Side-chain swaps in a minibinder against flatworm alpha-soluble NSF attachment protein

The target was alpha-soluble NSF attachment protein from Platyhelminthes.

Target sequence: MDENERKAREFLEKAQKKIKGRIFIFYILRAGKSSMDNKLLRYGAKEHLTKAVICNFLIDTINGQKALQTYEEAYPLFADSRECTLLKKISEALNHESVEGFTAAVAEYDSITRLEPWTTEMLLKLKKTIADEEDIT

Starting minibinder: NEEAILEEVMEEYSRRVSPGRLEELLEETGGDPDRAWELFEAEIDRIADEAVVELERRLAEAANN

Here is the predicted structure of the unmutated complex.
Amino acid sequence: MDENERKAREFLEKAQKKIKGRIFIFYILRAGKSSMDNKLLRYGAKEHLTKAVICNFLIDTINGQKALQTYEEAYPLFADSRECTLLKKISEALNHESVEGFTAAVAEYDSITRLEPWTTEMLLKLKKTIADEEDIT
Amino acid sequence: NEEAILEEVMEEYSRRVSPGRLEELLEETGGDPDRAWELFEAEIDRIADEAVVELERRLAEAANN
Repeated sequence: MDENERKAREFLEKAQKKIKGRIFIFYILRAGKSSMDNKLLRYGAKEHLTKAVICNFLIDTINGQKALQTYEEAYPLFADSRECTLLKKISEALNHESVEGFTAAVAEYDSITRLEPWTTEMLLKLKKTIADEEDIT
Repeated sequence: NEEAILEEVMEEYSRRVSPGRLEELLEETGGDPDRAWELFEAEIDRIADEAVVELERRLAEAANN
């Protein structure tokens, strides 16, 4: 497989998840917080919002932080979730360029809730961006 | 420029779901929240897939210029 084709397909896969996250958030904002504060949204929105934030972090740290803040403010059930807690710790680890902090955050989450294979793969890629930056001496 | 095109597509397709859609699905399924969510997620997934097709088209067009 051509390396350029692989990168293009990976970009489109990440894009699909970012678009789903944007649709969910825009729906929540238009539907009004009180009308959609039910268990129904809890099942699906957290997973998609989590994936969307990770894909934004893979673009760069600032994009991931903006997405996380936006979703947290728009959707209190996500804000209270273990997934949001994980992503905040990831954000802090990226800011401090701490591979140890990153690894500890993921392990803490995974000790209670097993991560999906896709999520594990993307988090590993994100962790490698820290390692590449630190490996200069 | 790929991210700028993606942002345009996300903005356009984010409006394709009506504000009351989940409530409509709940009524249509006879008050079955699991089924309503299933249909809602499938609709969102379909819209996102359509958006990706359009994104791919715009990226190809930009590459030919």

All structures and binding outcomes described here came from computation, and none was measured in an experiment.

The first round made the swap I44K in the binder's third helix, where isoleucine had rested against target K20, I23 and F24. The change was predicted to stabilize the complex, and the variant became the template for further swaps. The lysine lay against target F24 and Y27, perhaps because a slender, flexible chain can follow aromatic rings while keeping its charge in water. Other contacts moved too: binder V17 reached target F26, and binder L22 and E23 reached target S34, while binder R15 left target F26 and binder W37 left target F24.

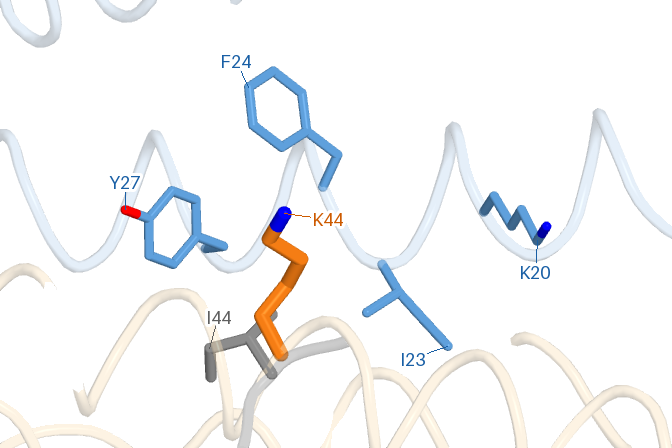
I44K with target K20, I23, F24 and Y27, showing the old side chain in gray, the new one in orange and the target's residues in blue. The close-ups each come from a single predicted structure, whose polar contacts are dashed; only those that persist from model to model count as bonds in the text.

Round two combined S18T, E23R and W37Y. Binder S18, in a loop, had grazed target R30, and E23, in the second helix, had touched target L41 and hydrogen-bonded to S34. Binder W37, in the third helix, had covered target A31, A45 and H48 and hydrogen-bonded to the backbone of L41. Predicted affinity was far lower. The binder shifted, leaving its T18 near target L12, its Y37 against target F11 and its R23 without a lasting partner. Losing two hydrogen-bonding anchors may have allowed the move, though no swap was tested alone.

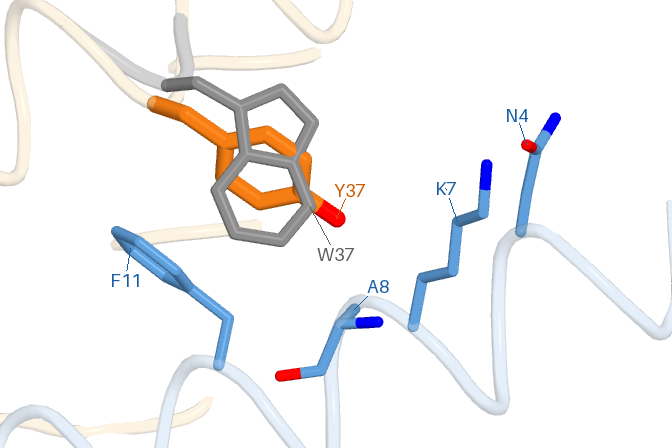
W37Y with target N4, K7, A8 and F11, the old binder superimposed on the new pose.

E3W, E23L and E56H came next. Binder E3, in the first helix, had touched target F11, E23 had bonded to target S34, and E56, in the third helix, had touched target L12. The variant was expected to be a much weaker binder and could not be placed reliably on the target. Leucine cannot make the side-chain bond to target S34, but the loss of three negative charges facing a largely basic surface may also have mattered.

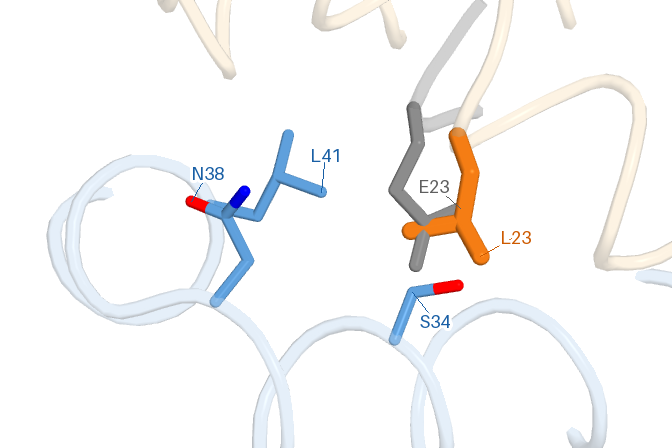
E23L with target S34, N38 and L41, the variant superimposed on the template's pose.

The fourth round made E3K, E7Y and A48H. In the first helix, binder E3 had met target F11 and E7 had formed a salt bridge with target R22; in the third, A48 had sat against target I23. This design was far inferior by the score, and its position was uncertain. Tyrosine cannot form that salt bridge, and histidine may have crowded a space suited to alanine, but the effects could not be separated.

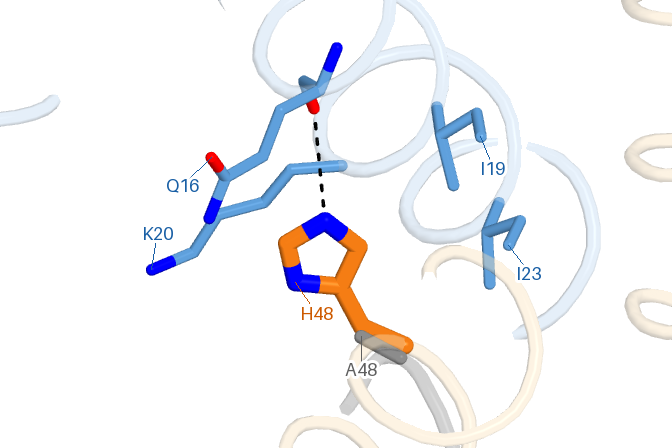
A48H with target Q16, I19, K20 and I23.

In round five, S14F replaced a serine in the binder's first helix that had lain against target F26. The swap was predicted to destabilize the complex greatly, and no dependable binding arrangement emerged. Aromatic rings often pair well, but here the helix probably ran too close to the target to admit one.

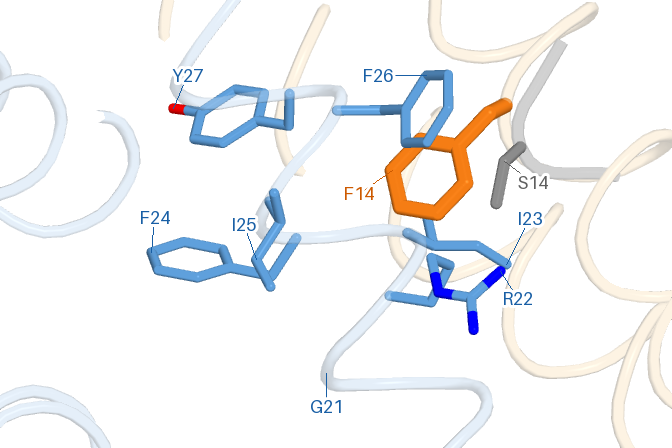
S14F with target R22, I23, F26, Y27 and their neighbors, the variant superimposed on the template's pose.

Round six joined E3L, K44I and A51L. Binder E3 had contacted target F11, K44 had lain along target F24 and Y27, and A51, in the third helix, had only brushed target I19 and I23. Predicted affinity was much lower, with no trustworthy placement. Restoring isoleucine undid the first round's gain in chemistry, but the two leucines could also have contributed, so added hydrophobicity failed only as a package.

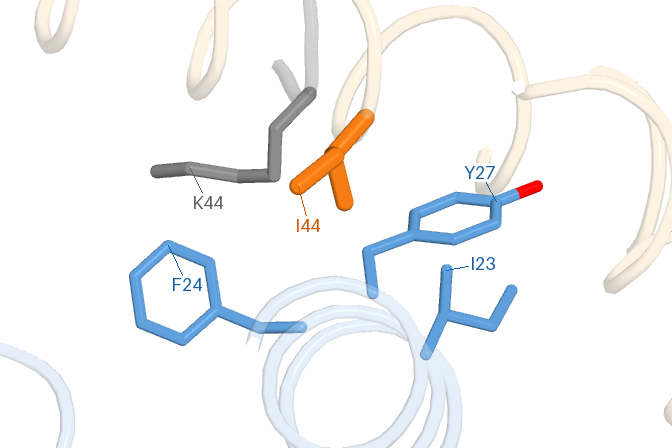
K44I with target I23, F24 and Y27.

K44W then changed the same binder lysine alone, beside target F24 and Y27. The result was expected to be a far weaker binder, and how it would sit was unresolved. Together with the isoleucine results, this suggested that the site preferred a flexible chain with a charged tip to a branched or bulky hydrophobic one.

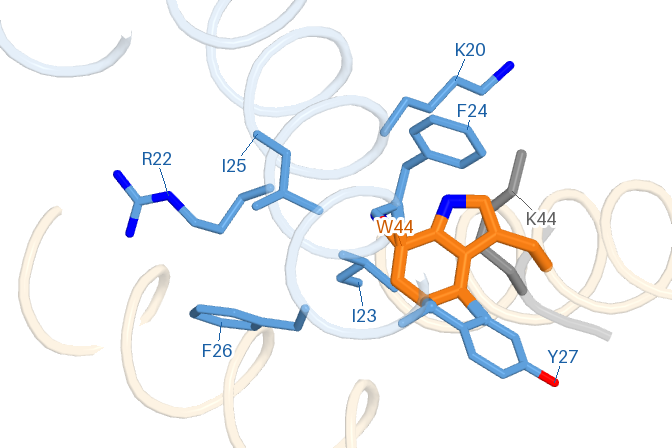
K44W with target K20, I23, F24, Y27 and their neighbors.

The eighth round introduced L22Y, L26M and E56Y. In the binder's second helix, L22 had touched target S34 and L41, and L26 had touched target L40 and L41; farther along, E56 had met target L12. By the score the variant was greatly inferior, and it lacked a credible docking position. The two binder leucines may have fitted the target's leucines in a way their replacements could not, although the lost glutamate was another possible cause.

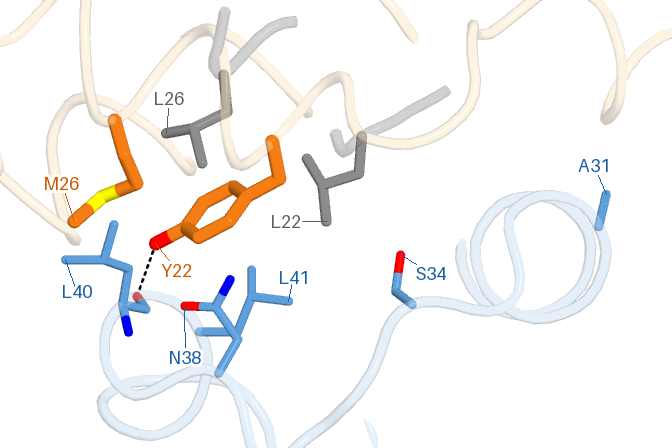
L22Y and L26M with target A31, S34, N38, L40 and L41.

Round nine made L55Q in the third helix, where the binder's leucine had pressed against target I19. This was predicted to destabilize the complex severely, and the binder's location became uncertain. A polar amide was probably a poor partner for a hydrocarbon surface.

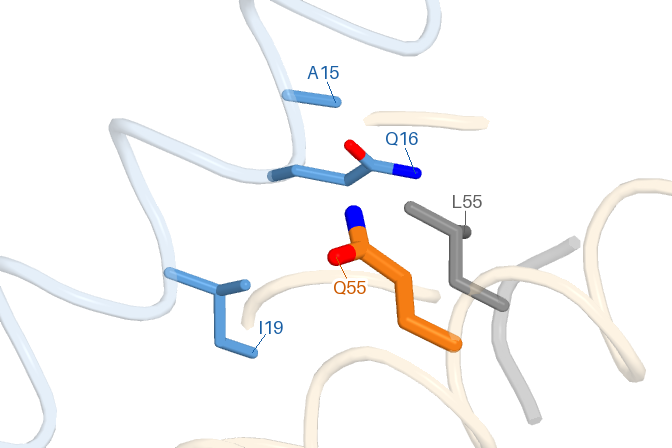
L55Q with target A15, Q16 and I19.

L55A put a small nonpolar residue in place of that same leucine facing target I19. Predicted affinity was again far lower, without a reliable model of the complex. Since glutamine offered size and alanine offered nonpolar character, the pair of results implied that the position needed both.

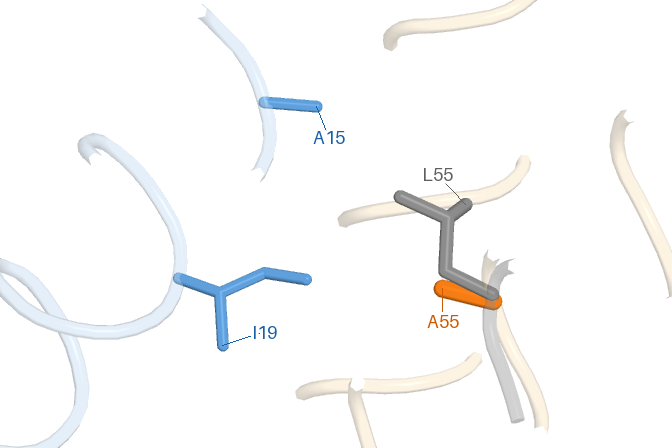
L55A with target A15 and I19, the variant superimposed on the template's pose.

Round eleven combined E2Q, E41D and A51S. Binder E2, at the start of the first helix, had touched target F11. In the third helix, E41 had leaned on target Y27, and A51 had skimmed target I19 and I23. The variant was superior by the score and became the template, carrying these swaps along with I44K. Binder Q2 and S51 kept their predecessors' contacts, while D41 hydrogen-bonded to target Y27. Binder V9, S14 and V52 also gained contacts with target I19, R22 and K20, respectively. The shorter acid may have been better placed to meet the tyrosine, but none of the swaps could be credited individually.

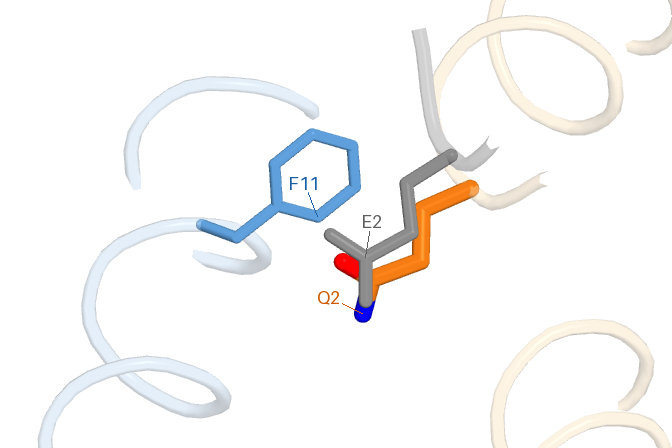
E2Q with target F11.

M10F, E56S and L59N followed. Binder M10, in the first helix, had nestled among target K18, I19 and R22. In the third helix, E56 had touched target L12 and hydrogen-bonded to Q16, and L59 had met target F11. The design was expected to be a much weaker binder, and its placement was doubtful. A rigid ring in place of pliable methionine, a shortened hydrogen-bond partner and a lost hydrophobic contact were all plausible causes.

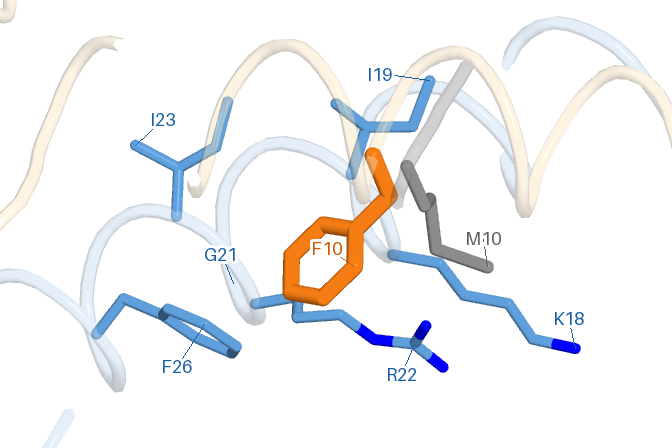
M10F with target K18, I19, R22, I23 and their neighbors, the variant superimposed on the template's pose.

In round thirteen, Y13A trimmed a tyrosine in the binder's first helix that had made only glancing contact with target I23. Predicted affinity was far lower. The alanine nevertheless contacted target I23, and the binder's backbone gained hydrogen bonds to target Y27 and R30. Meanwhile binder E3, V9 and V17 lost their contacts with target F11, I19 and F26. These exchanges did not clearly explain so large a loss; the tyrosine may have supported the binder's own shape.

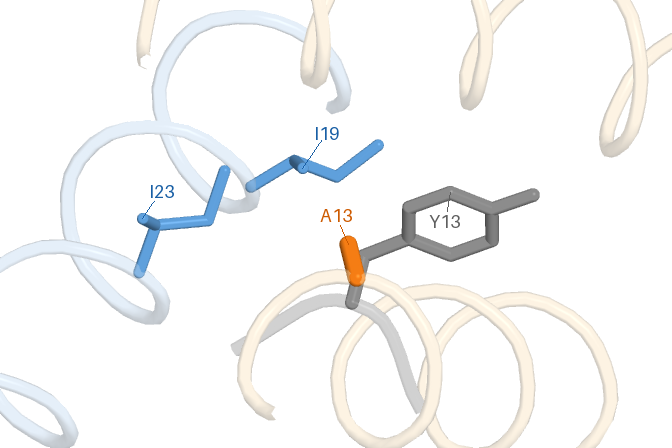
Y13A with target I19 and I23.

Round fourteen made V17Q, L22F and F40V. Binder V17, in the loop, had touched target F26 and Y27, with a backbone hydrogen bond to R30. Binder L22 had met target S34 and L41, and F40, in the third helix, had lain against target Y27 and R30. Together the swaps were predicted to destabilize the complex greatly, leaving no convincing orientation. Making one residue polar and shrinking another may have uncovered target Y27, though the larger residue at binder position 22 could have shared responsibility.

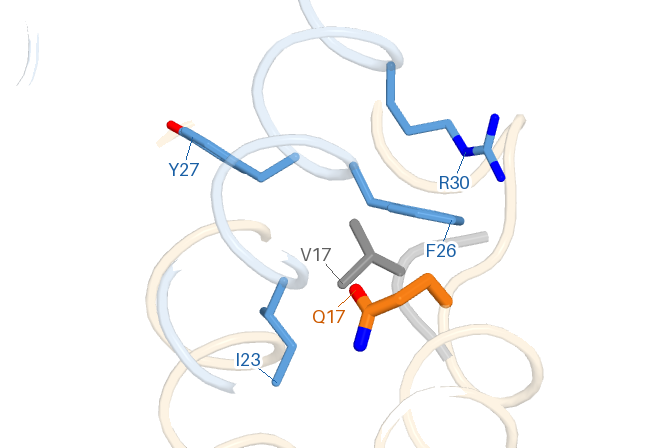
V17Q with target I23, F26, Y27 and R30, the variant superimposed on the template's pose.

E3R then reversed the charge of the binder glutamate that had rested on target F11. The variant was far inferior by the score and could not be positioned with confidence. Repulsion from nearby target K18 was possible. Because the uncharged replacements tried earlier had also appeared in poorly rated designs, loss of the acid itself was the more general explanation.

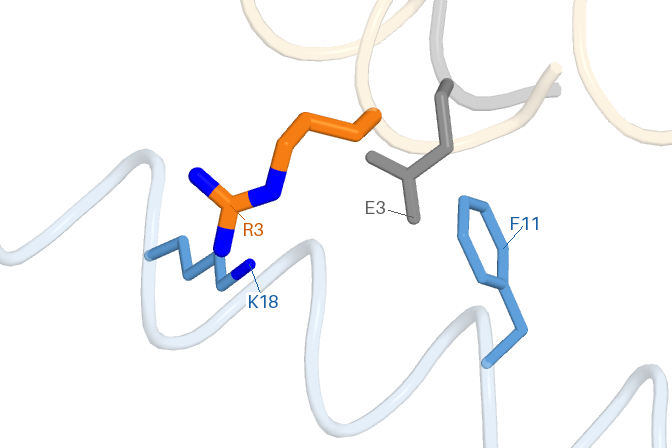
E3R with target F11 and K18, the variant superimposed on the template's pose.

The sixteenth round brought Q2L, E3F and S14V into the first helix. Binder Q2 and E3 had both touched target F11, and S14 had sat against target R22 and F26. A much weaker binder was expected, and its pose was unsettled. The result agreed with a need for an acid at binder position 3 and little bulk at 14, without isolating either.

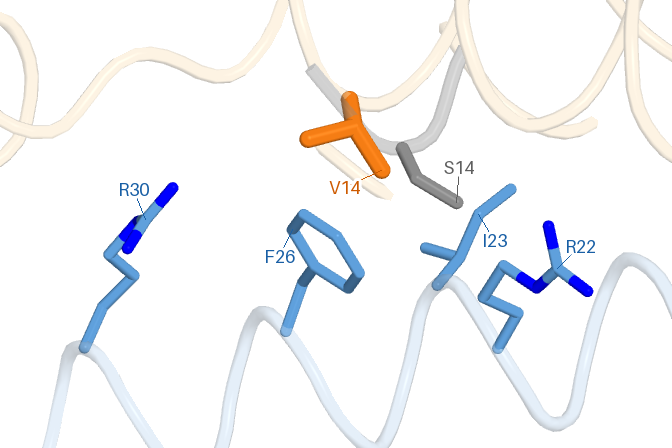
S14V with target R22, I23, F26 and R30, the variant superimposed on the template's pose.

Round seventeen made E56K, replacing the binder glutamate that had touched target L12 and hydrogen-bonded to Q16. Predicted affinity was much lower. Lysine kept the contact with target L12 but not the hydrogen bond. Binder F40 and S51 gained contacts with target A31 and I19, but E7 lost its salt bridge to target R22, S14 left that arginine, and V17 left target F26. The glutamate's polar tip probably helped hold the whole binder in register, consistent with the histidine, tyrosine and serine variants.

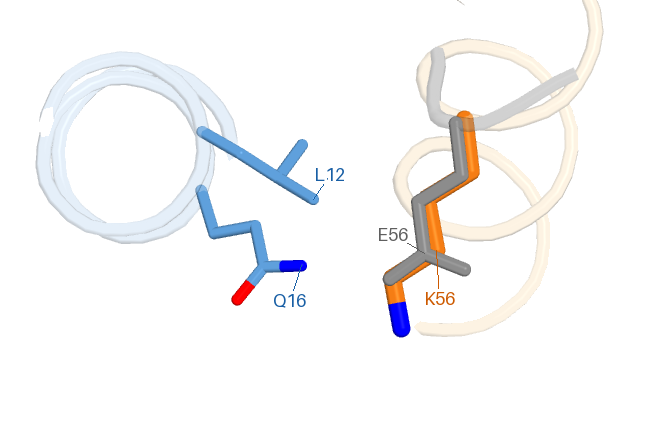
E56K with target L12 and Q16.

The best design overall came from round eleven and carried E2Q, E41D, I44K and A51S. It was expected to be a far stronger binder than the starting design, and its interface was modelled with confidence.

Final minibinder: NQEAILEEVMEEYSRRVSPGRLEELLEETGGDPDRAWELFDAEKDRIADESVVELERRLAEAANN

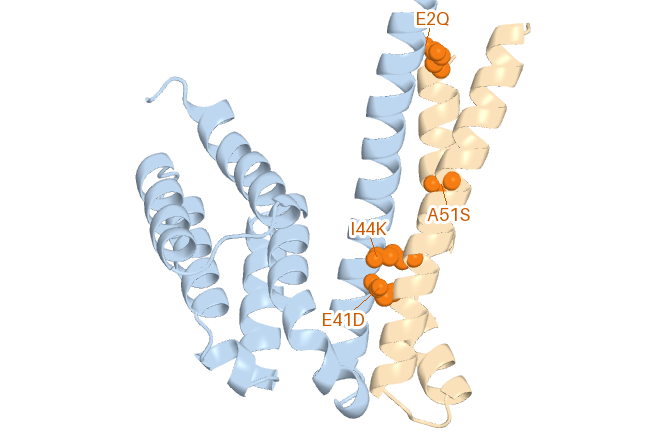
The whole final complex, with the target in pale blue, the binder in pale orange and the side chains that differ from the start as orange spheres.

The predictions favored a binder that covered the target's exposed hydrophobic residues with closely fitted side chains. Single swaps supported a full-sized nonpolar residue at binder position 55, against target L12, A15 and I19, a small one at 14, beside target R22 and F26, and lysine at 44, along target Y27. They also favored keeping tyrosine at binder position 13 and glutamate at 3 and 56, by target F11 and Q16.

Evidence from combined swaps was less specific. It favored retaining binder M10 and L59 against target I19 and F11, binder V17 and F40 around target Y27, and binder L22, L26 and W37 around target L41. The favored polar links ran from binder E7 to target R22, binder E23 to target S34 and binder D41 to target Y27. The changes to avoid, on these predictions, were large rings at binder positions 14 and 44, a polar or tiny residue at 55, alanine at 13, and positive charges in place of the interface glutamates.